Design review of a minibinder against a DUF1638 protein

The target is a DUF1638 domain-containing protein from Bacillota, and the sequence used may be a single domain of it.

Target sequence: MKAKVIACYTLADEIQKILPPEIDLELLPYALHREPQKLQFELQQRVDADTQHDTLLFGYGLCSFGVVNLHSERHTLVIPRVHDCISILMGARKIYDVEFAKYPGSIYLSKGWIDQGAEPLAEFKRYSETYGEVNSQWMIDTQYSNYQRVVFIDTGVGNREELTNYSSEVANYIKVDYQEQQGSLRLLEKLIQGDWDEEFVVTPPGRMVMQRNFL

The site combines helical surface, including the stretch from Glu123 to Tyr144, with several nearby loops, and it presents a mixture of aromatic, polar and charged side chains. The binder is a helical miniprotein of 91 residues.

Starting binder: MSRREFLEMIERRLEELLEALDGPVEDVEPVVRALEEIAEAGFHLIKVLNPGLARYEGMPPENLAEVIEENKEEFREQIEKILEFVRRKLS

The two are predicted to dock like this:
């Protein structure tokens, strides 16, 4: 098996912590999640262009349907059977499903999300460049008005004190509860080590990744 | 963009969305288009309407139609609240 990991930058530190030297890595920016059709296009382009590997491992879940319709005539495609990248860091789909059912209005943060600006304070700064601070504050207040909490997922990467201080600041900014949760590298380890059971969507050459595979 | 121009843009798109929600659900193209235009402006209306639906952002139009139909009245009520707020700021 000659494998390459293609993943979101939000998972970079966790993947790099466990990635063996014989497996290649390509990281894509989080911003692609804001444009799911562009994410699908960019992923398919990398699949189509790769001639060096027989197996492509994805550090993505369903991710707003960005992985749907991925296909290759020559690669096996392996994707965690989860809704999004935060489920990967929680370590099991069941853990995410329980949390989502109880607290659907949760903002999850890890080092990678913070580094990629994938949270309300960074959104405010980006909106402010286009709309000014008054409009941007209204956009943030409105978008998060039904949210309940910010949760820091601790996977053991980065400086914990700095990350938890920032995550708490994000929670205070949008006036929600702050919580912390133990994360896990378990799903990433299984992905990389080739332990692909029912927690993975394994698409053989000539087949297509289907939305129903993630049910 | 000025504050007034921004609020007028949001008002217009919300009015288009309400009009689309009053039409037959079998034609969801206007609703999807309105949602996409609002999201392109950086305002992710799905998060406002129901945080539990946020994971469906970017869902293909045919799949989103069922979600919209099942939640149509809730969508309308929340959009009307936002529109009323925007109109108050413009007055």
């Amino acid at each position: 098996m000659k494998a390459k990991v293609i993943a979101c930058y939000t998972l970079a530190d966790e993947i790099q912590k466990i990635l063996p030297p014989e497996i290649d890595l390509e990281l894509l920016p989080y911003a692609l999640h804001r444009e799911p059709q562009k994410l699908q296009f960019e992923l398919q382009q990398r699949v189509d262009a790769d001639t060096q590997h027989d197996t492509l491992l994805f550090g993505y879940g369903l991710c707003s349907f960005g992985v749907v319709n991925l296909h290759s005539e020559r690669h096996t495609l392996v994707i965690p059977r989860v809704h999004d990248c935060i489920s990967i860091l929680m370590g099991a789909r069941k853990i995410y499903d329980v949390e989502f059912a109880k607290y659907p209005g949760s903002i999850y943060l890890s080092k990678g999300w913070i580094d990629q600006g994938a949270e309300p304070l960074a959104e405010f700064k980006r909106y402010s460049e286009t709309y000014g601070e008054v409009n941007s504050q209204w956009m943030i207040d409105t978008q998060y008005s039904n949210y309940q909490r910010v949760v820091f997922i601790d996977t053991g990467v980065g400086n914990r004190e700095e990350l938890t201080n920032y995550s708490s600041e994000v929670a205070n900014y949008i006036k929600v509860d702050y919580q912390e949760q133990q994360g896990s590298l378990r799903l990433l380890e299984k992905l990389i080590q080739g332990d692909w059971d029912e927690e993975f969507v394994v698409t053989p050459p000539g087949r297509m990744v289907m939305q129903r595979n993630f049910l | 963009m000025s504050r007034r121009e921004f609020l007028e843009m949001i008002e217009r798109r919300l009015e288009e969305l309400l009009e689309a929600l009053d039409g037959p659900v079998e034609d969801v193209e206007p609703v999807v288009r309105a949602l996409e235009e609002i999201a392109e402006a950086g305002f992710h209306l799905i998060k406002v309407l129901n945080p539990g639906l946020a994971r469906y952002e970017g869902m293909p139009p045919e799949n989103l139609a069922e979600v919209i139909e099942e939640n149509k009245e809730e969508f309308r009520e929340q959009i009307e609240k936002i529109l009323e707020f925007v109109r108050r700021k413009l007055s």

All structures and binding effects described here are predicted by computation, and none is measured. Each variant is compared with the parent, the best design up to that point. Mutations are always in the binder, while residues written like Trp138 belong to the target unless labelled otherwise.

The starting design has no reliably modelled placement on the target, so its residues have no known partners. The first variant changes arginine 55 to phenylalanine in helix 4. It ranks worse and is dropped. The binder still finds no definite position, leaving no contacts to explain the result.

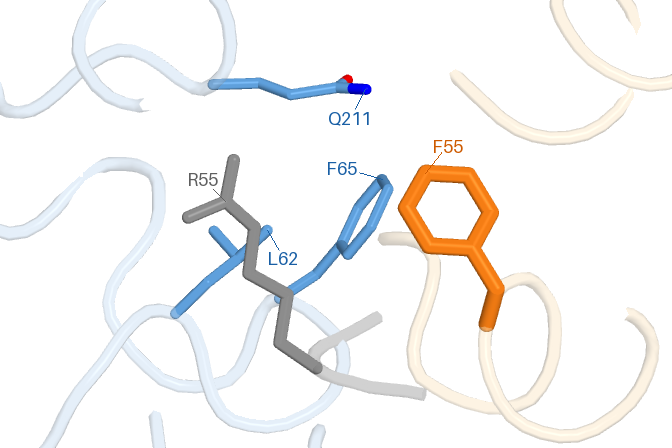
Arginine 55 to phenylalanine near target Leu62, Phe65 and Gln211, with the old binder overlaid on the new pose, the old side chain gray, the new one orange and the target's residues blue. The close-ups each come from a single predicted structure, whose polar contacts are dashed; the text counts only contacts that most of the models share.

The next variant combines lysine 47 to threonine and valine 48 to tyrosine, both in helix 3, with arginine 55 to tryptophan. Together they are expected to reduce affinity, so the parent stays. The placement remains uncertain, and the three effects cannot be separated.

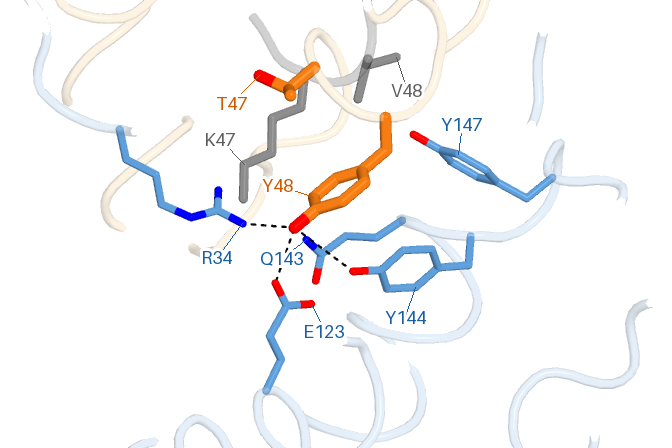
Valine 48 to tyrosine and lysine 47 to threonine near target Arg34, Gln143, Tyr144 and Tyr147, with the old binder overlaid on the new pose.

Phenylalanine 6 to tyrosine in helix 1 is tried with lysine 47 to arginine and arginine 55 to leucine. This set also ranks worse and is discarded, again without a dependable model of the complex. All three variants so far replace binder Arg55 with a hydrophobic residue, a hint that the arginine is useful, although only the first tests it alone.

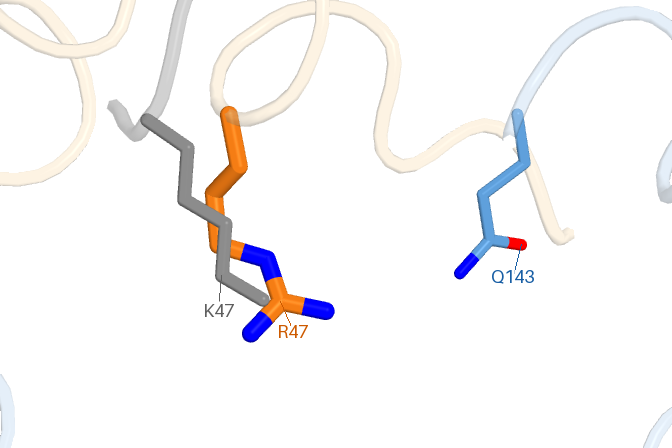
Lysine 47 to arginine near target Gln143, with the old binder overlaid on the new pose.

In helix 6, phenylalanine 85 to lysine exchanges an aromatic ring for a flexible, charged chain. The mutation is expected to enhance affinity, and the variant becomes the parent. The binder now takes a recognizable position, yet the lysine makes no consistent contact with the target. The benefit may be indirect, perhaps because losing a hydrophobic ring favors one arrangement of the helices.

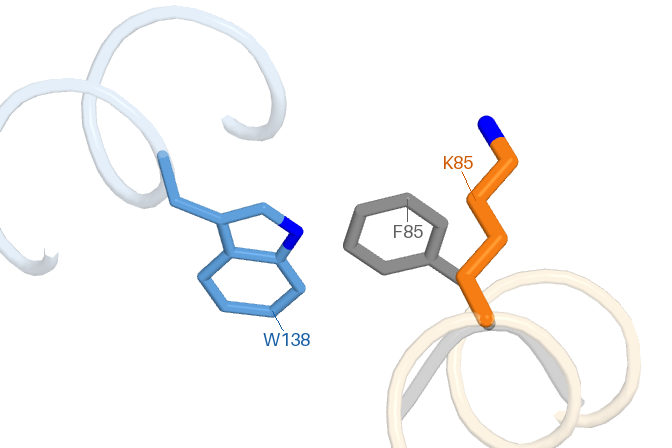
Phenylalanine 85 to lysine beside target Trp138.

Arginine 3 to glutamate and leucine 7 to phenylalanine, in helix 1, come with alanine 39 to serine in a loop. The arginine only grazes Val134 and Asn135, and the other two have no lasting partner. The variant ranks better, and all three mutations are kept. The new phenylalanine rests against Trp138, the glutamate brushes Asn135, and the serine stays out of contact. Aromatic packing on the broad tryptophan ring is a plausible source of the gain, though it is not tested alone.

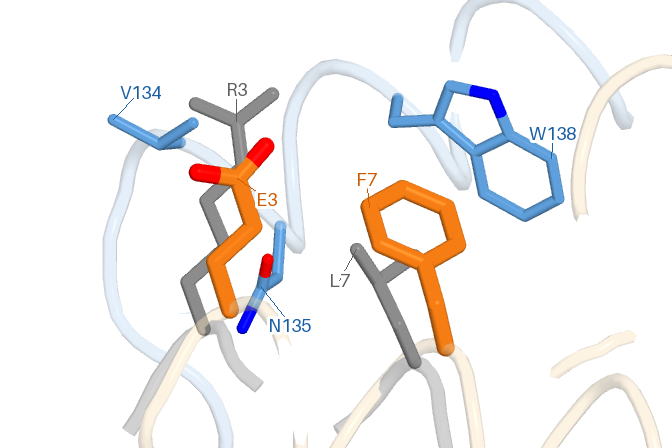
Arginine 3 to glutamate and leucine 7 to phenylalanine with target Val134, Asn135 and Trp138.

Serine 2 to arginine, phenylalanine 6 to histidine and leucine 49 to glutamine follow. The serine lightly touches Asn135 and the leucine Asn146, whereas the phenylalanine nestles among Tyr131, Asn135, Trp138 and Met139. A large reduction in affinity is expected, and the variant is set aside. The binder no longer has a credible placement. Putting a smaller, polar histidine into that mostly hydrophobic patch is the likeliest cause, but the other mutations may contribute.

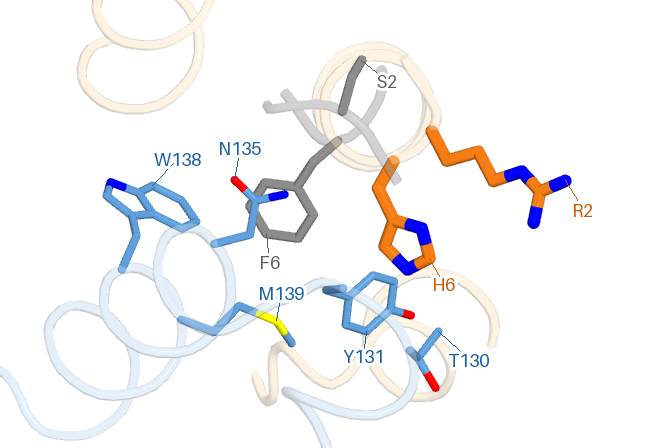
Phenylalanine 6 to histidine and serine 2 to arginine near target Tyr131, Asn135, Trp138 and Met139, with the variant overlaid on the parent's pose.

Leucine 49 to tyrosine alone enlarges the helix 3 residue that skims Asn146. It ranks worse, so the leucine remains. The tyrosine makes no closer contact, and binder Ile10 comes away from Trp138. The ring may nudge the binder out of position while adding no packing of its own.

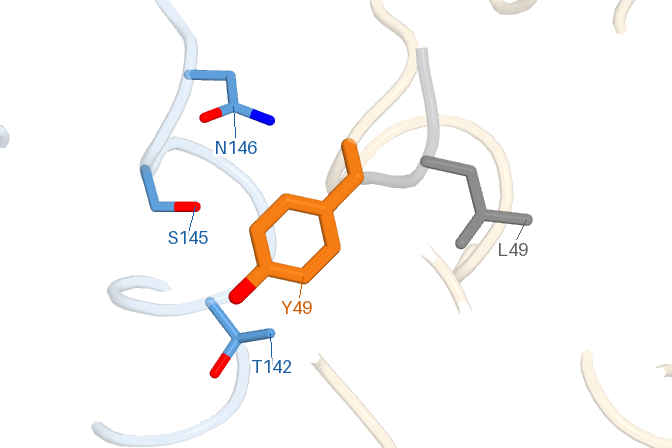
Leucine 49 to tyrosine near target Thr142, Ser145 and Asn146.

Another variant takes leucine 49 to serine, along with leucine 53 to phenylalanine in helix 4 and valine 86 to alanine in helix 6. Of the latter two, only the valine meets the target, at Trp138. Enhanced affinity is expected, and this becomes the parent. The serine lies against Gln143 and hydrogen bonds through its backbone to Asn146, the alanine keeps Trp138, and the phenylalanine has no regular partner. Elsewhere binder Glu3 reaches Val134, and binder Glu40 settles on Tyr127 and forms a salt bridge with Arg126. The Trp138 contact of binder Ile10 is lost, as are backbone hydrogen bonds to Tyr127 and Tyr131. Smaller side chains may let the helices seat differently, though no single mutation can be credited.

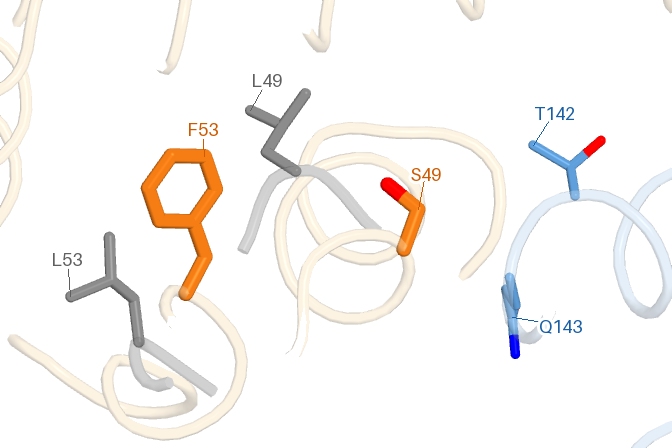
Leucine 49 to serine and leucine 53 to phenylalanine near target Thr142 and Gln143, with the old binder overlaid on the new pose.

Arginine 13 to glutamate in helix 1, asparagine 63 to glutamate in helix 5 and glutamine 78 to leucine in helix 6 are made together. Only the glutamine reaches the target, brushing Asn146. The combination ranks better and is carried forward. The glutamate at 63 leans on Phe65, the one at 13 stays clear, and the leucine still just reaches Asn146. Binder Arg55 now lies on Phe100, binder Glu57 hydrogen bonds to Tyr30, and the backbone of binder Ala41 regains its bond to Tyr131. Binder Glu40 leaves Arg126 and Tyr127, and binder Leu45 leaves Gln143. These scattered changes suggest a general adjustment of fit.

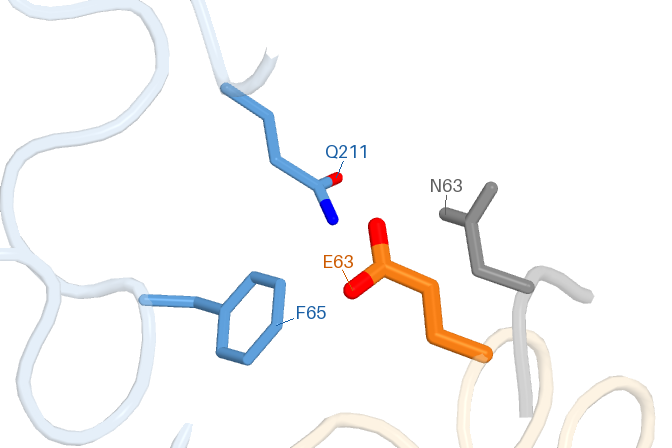
Asparagine 63 to glutamate beside target Phe65 and Gln211.

Valine 48 to serine alters a helix 3 residue that sits against Gln143 and Tyr144 and makes a backbone hydrogen bond to Tyr147. The change is expected to reduce affinity and is not kept. Serine retains only Gln143, and binder His44 loses its hydrogen bond to Tyr127. The branched, nonpolar valine probably fills a space that serine cannot, steadying the helix around it.

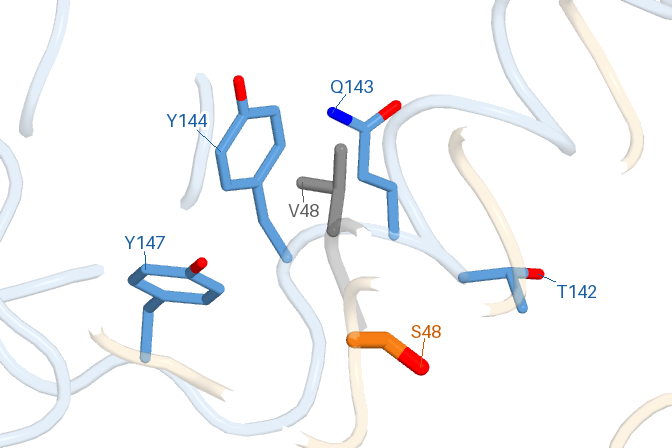
Valine 48 to serine with target Gln143, Tyr144 and Tyr147.

Serine 49 to leucine, phenylalanine 53 to leucine and glutamate 63 to asparagine restore three starting residues. In the parent, the serine's backbone bonds to Asn146, the phenylalanine has no stable target contact, and the glutamate touches Phe65. This variant ranks far worse and is dropped. The leucine at 49 preserves the backbone bond, position 53 remains out of contact, and the asparagine hydrogen bonds to Gln211. Binder Phe43 gains Met139, but binder Ala41 loses its packing on Tyr131 and Met139, and the bond from binder His44 to Tyr127 disappears. Helix 3 appears to sit less well, possibly through extra bulk at 49 or altered internal packing at 53.

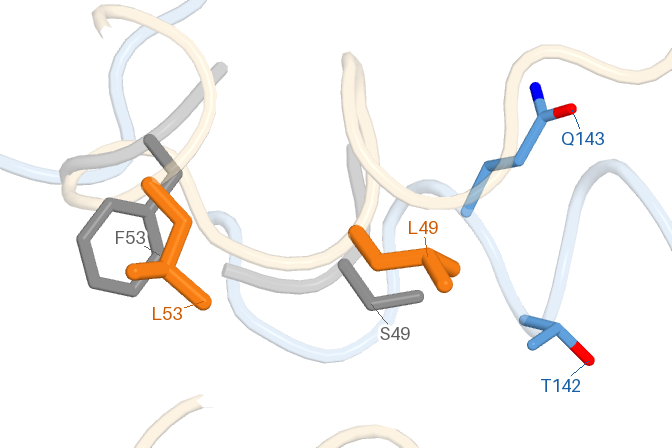
Serine 49 to leucine and phenylalanine 53 to leucine near target Thr142 and Gln143.

Tyrosine 56 to leucine and proline 60 to methionine change the loop after helix 4, and isoleucine 82 to tyrosine changes helix 6. The original tyrosine contacts Phe65 and His83 and hydrogen bonds to the latter, the proline rests on Phe65, and the isoleucine on Thr142. Affinity is expected to fall sharply, and the parent stands. The leucine loses hold of the target, the methionine moves to Pro36 and Gln37, and the new tyrosine stays on Thr142. Contacts appear elsewhere, including binder Met1 and Met9 on Tyr131, but those of binder Val48 with Tyr144 and binder Arg55 with Phe100 go, along with the backbone bond to Tyr131. The loop probably suffers from losing both a hydrogen-bonding ring and proline's rigidity, although position 82 may share the blame.

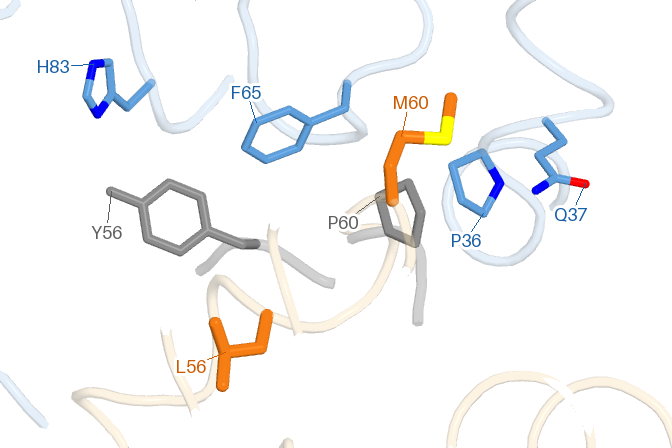
Proline 60 to methionine and tyrosine 56 to leucine with target Pro36, Gln37, Phe65 and His83.

In the same loop, methionine 59 to aspartate replaces another neighbor of Phe65. The variant ranks worse and is discarded. The aspartate still meets Phe65, but the whole binder shifts, with its Met1 engaging Tyr131 and Asn135 while its Ala41 leaves Tyr131 and Met139. A carboxylate is costly to shield from water against an aromatic ring, which may explain the movement.

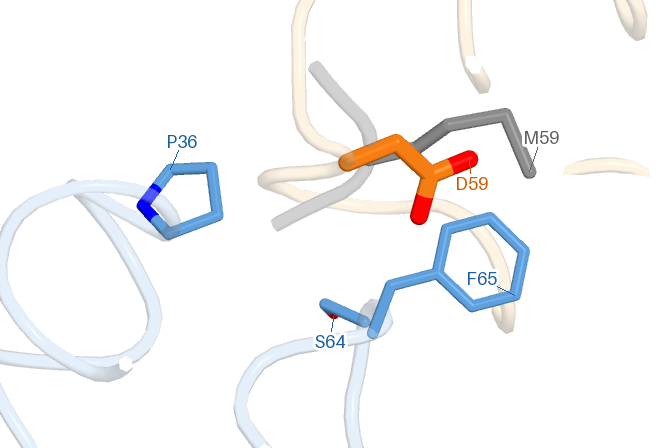
Methionine 59 to aspartate near target Pro36, Ser64 and Phe65.

Glutamate 63 to asparagine, at the residue leaning on Phe65, is now made by itself. Expected affinity is about unchanged, and the parent keeps its glutamate. Asparagine also touches Phe65, and the backbone of binder Glu57 gains a hydrogen bond to Ser64. This tolerance suggests that the earlier triple reversion suffered mainly at positions 49 and 53, and that the gain accompanying the glutamate owed more to positions 13 and 78.

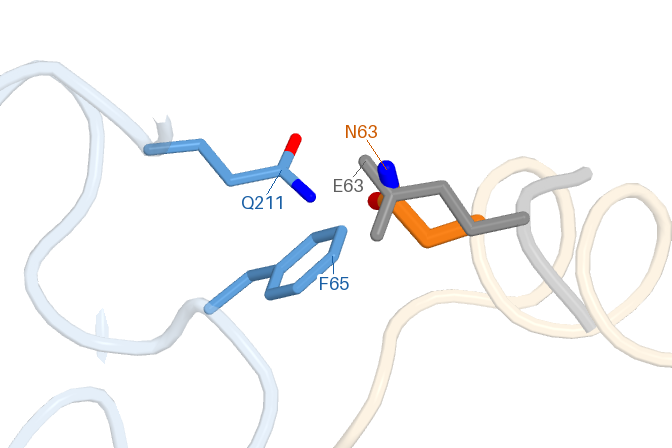
Glutamate 63 to asparagine beside target Phe65 and Gln211.

Glutamate 40 to aspartate and histidine 44 to asparagine, in helix 3, are paired with methionine 59 to serine. The old residues respectively graze Tyr131, hydrogen bond to Tyr127 and contact Phe65. The variant ranks about level with the parent, which is retained. Each replacement keeps its predecessor's interaction, while binder Pro51 gains Pro104 and binder Glu57 loses its bond to Tyr30. Since serine is accommodated at 59, at least in this company, aspartate's problem there is more likely charge than small size.

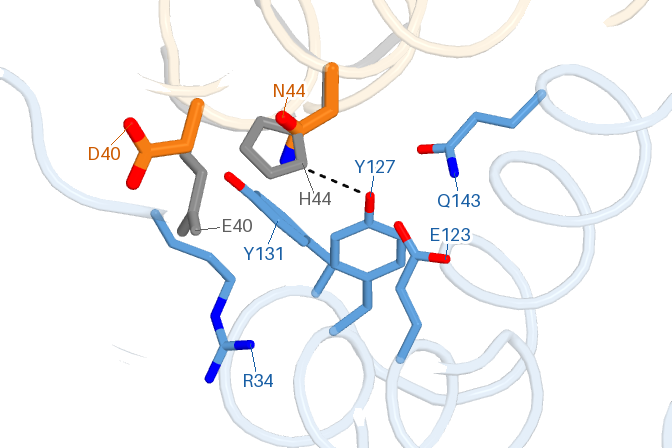
Histidine 44 to asparagine and glutamate 40 to aspartate with target Arg34, Glu123, Tyr127, Tyr131 and Gln143.

The best design overall is the variant that introduces binder Glu13, Glu63 and Leu78, on top of its inherited Glu3, Phe7, Ser39, Ser49, Phe53, Lys85 and Ala86. It ranks far better than the start, and its interface is predicted with confidence.

Final binder: MSEREFFEMIERELEELLEALDGPVEDVEPVVRALEEISEAGFHLIKVSNPGFARYEGMPPEELAEVIEENKEEFRELIEKILEKARRKLS

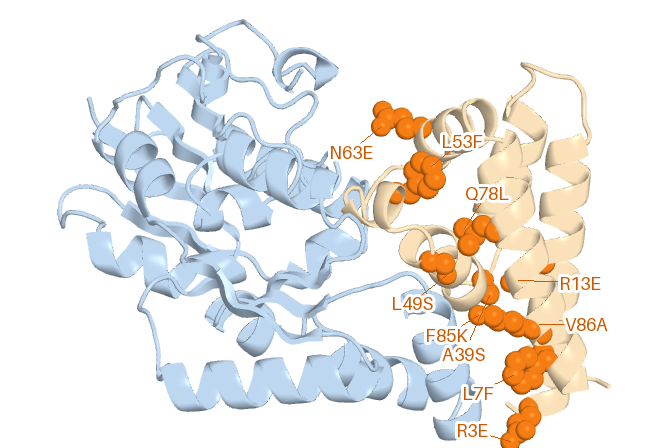
The whole final complex, with the target pale blue, the binder pale orange and side chains that differ from the start shown as orange spheres.

The predictions favor a binder that covers the target's exposed aromatic residues. Binder Phe6 fills the patch formed by Tyr131, Trp138 and Met139, and binder Phe7, Leu45, Lys85, Ala86 and Lys89 surround Trp138, the lysines presumably using their hydrocarbon stems. Along helix 3, the preferred pattern is alanine at 41 against Tyr131 and Met139, a hydrogen-bonding histidine or asparagine at 44 for Tyr127, a nonpolar valine at 48 for Gln143 and Tyr144, and a small residue at 49 beside Asn146, accompanied by phenylalanine at 53. Farther along the binder, the models favor arginine at 55 on Phe100, tyrosine at 56 for Phe65 and His83, and proline at 60 on Phe65, while 63 accepts glutamate or asparagine.

On the evidence of single mutations, the predictions disfavor serine at binder position 48, tyrosine at 49, aspartate at 59 and phenylalanine at 85 or 55, the last tested only before the binder has a settled position. Combined mutations also argue, less directly, against histidine at 6 and against replacing the tyrosine at 56 and proline at 60 together.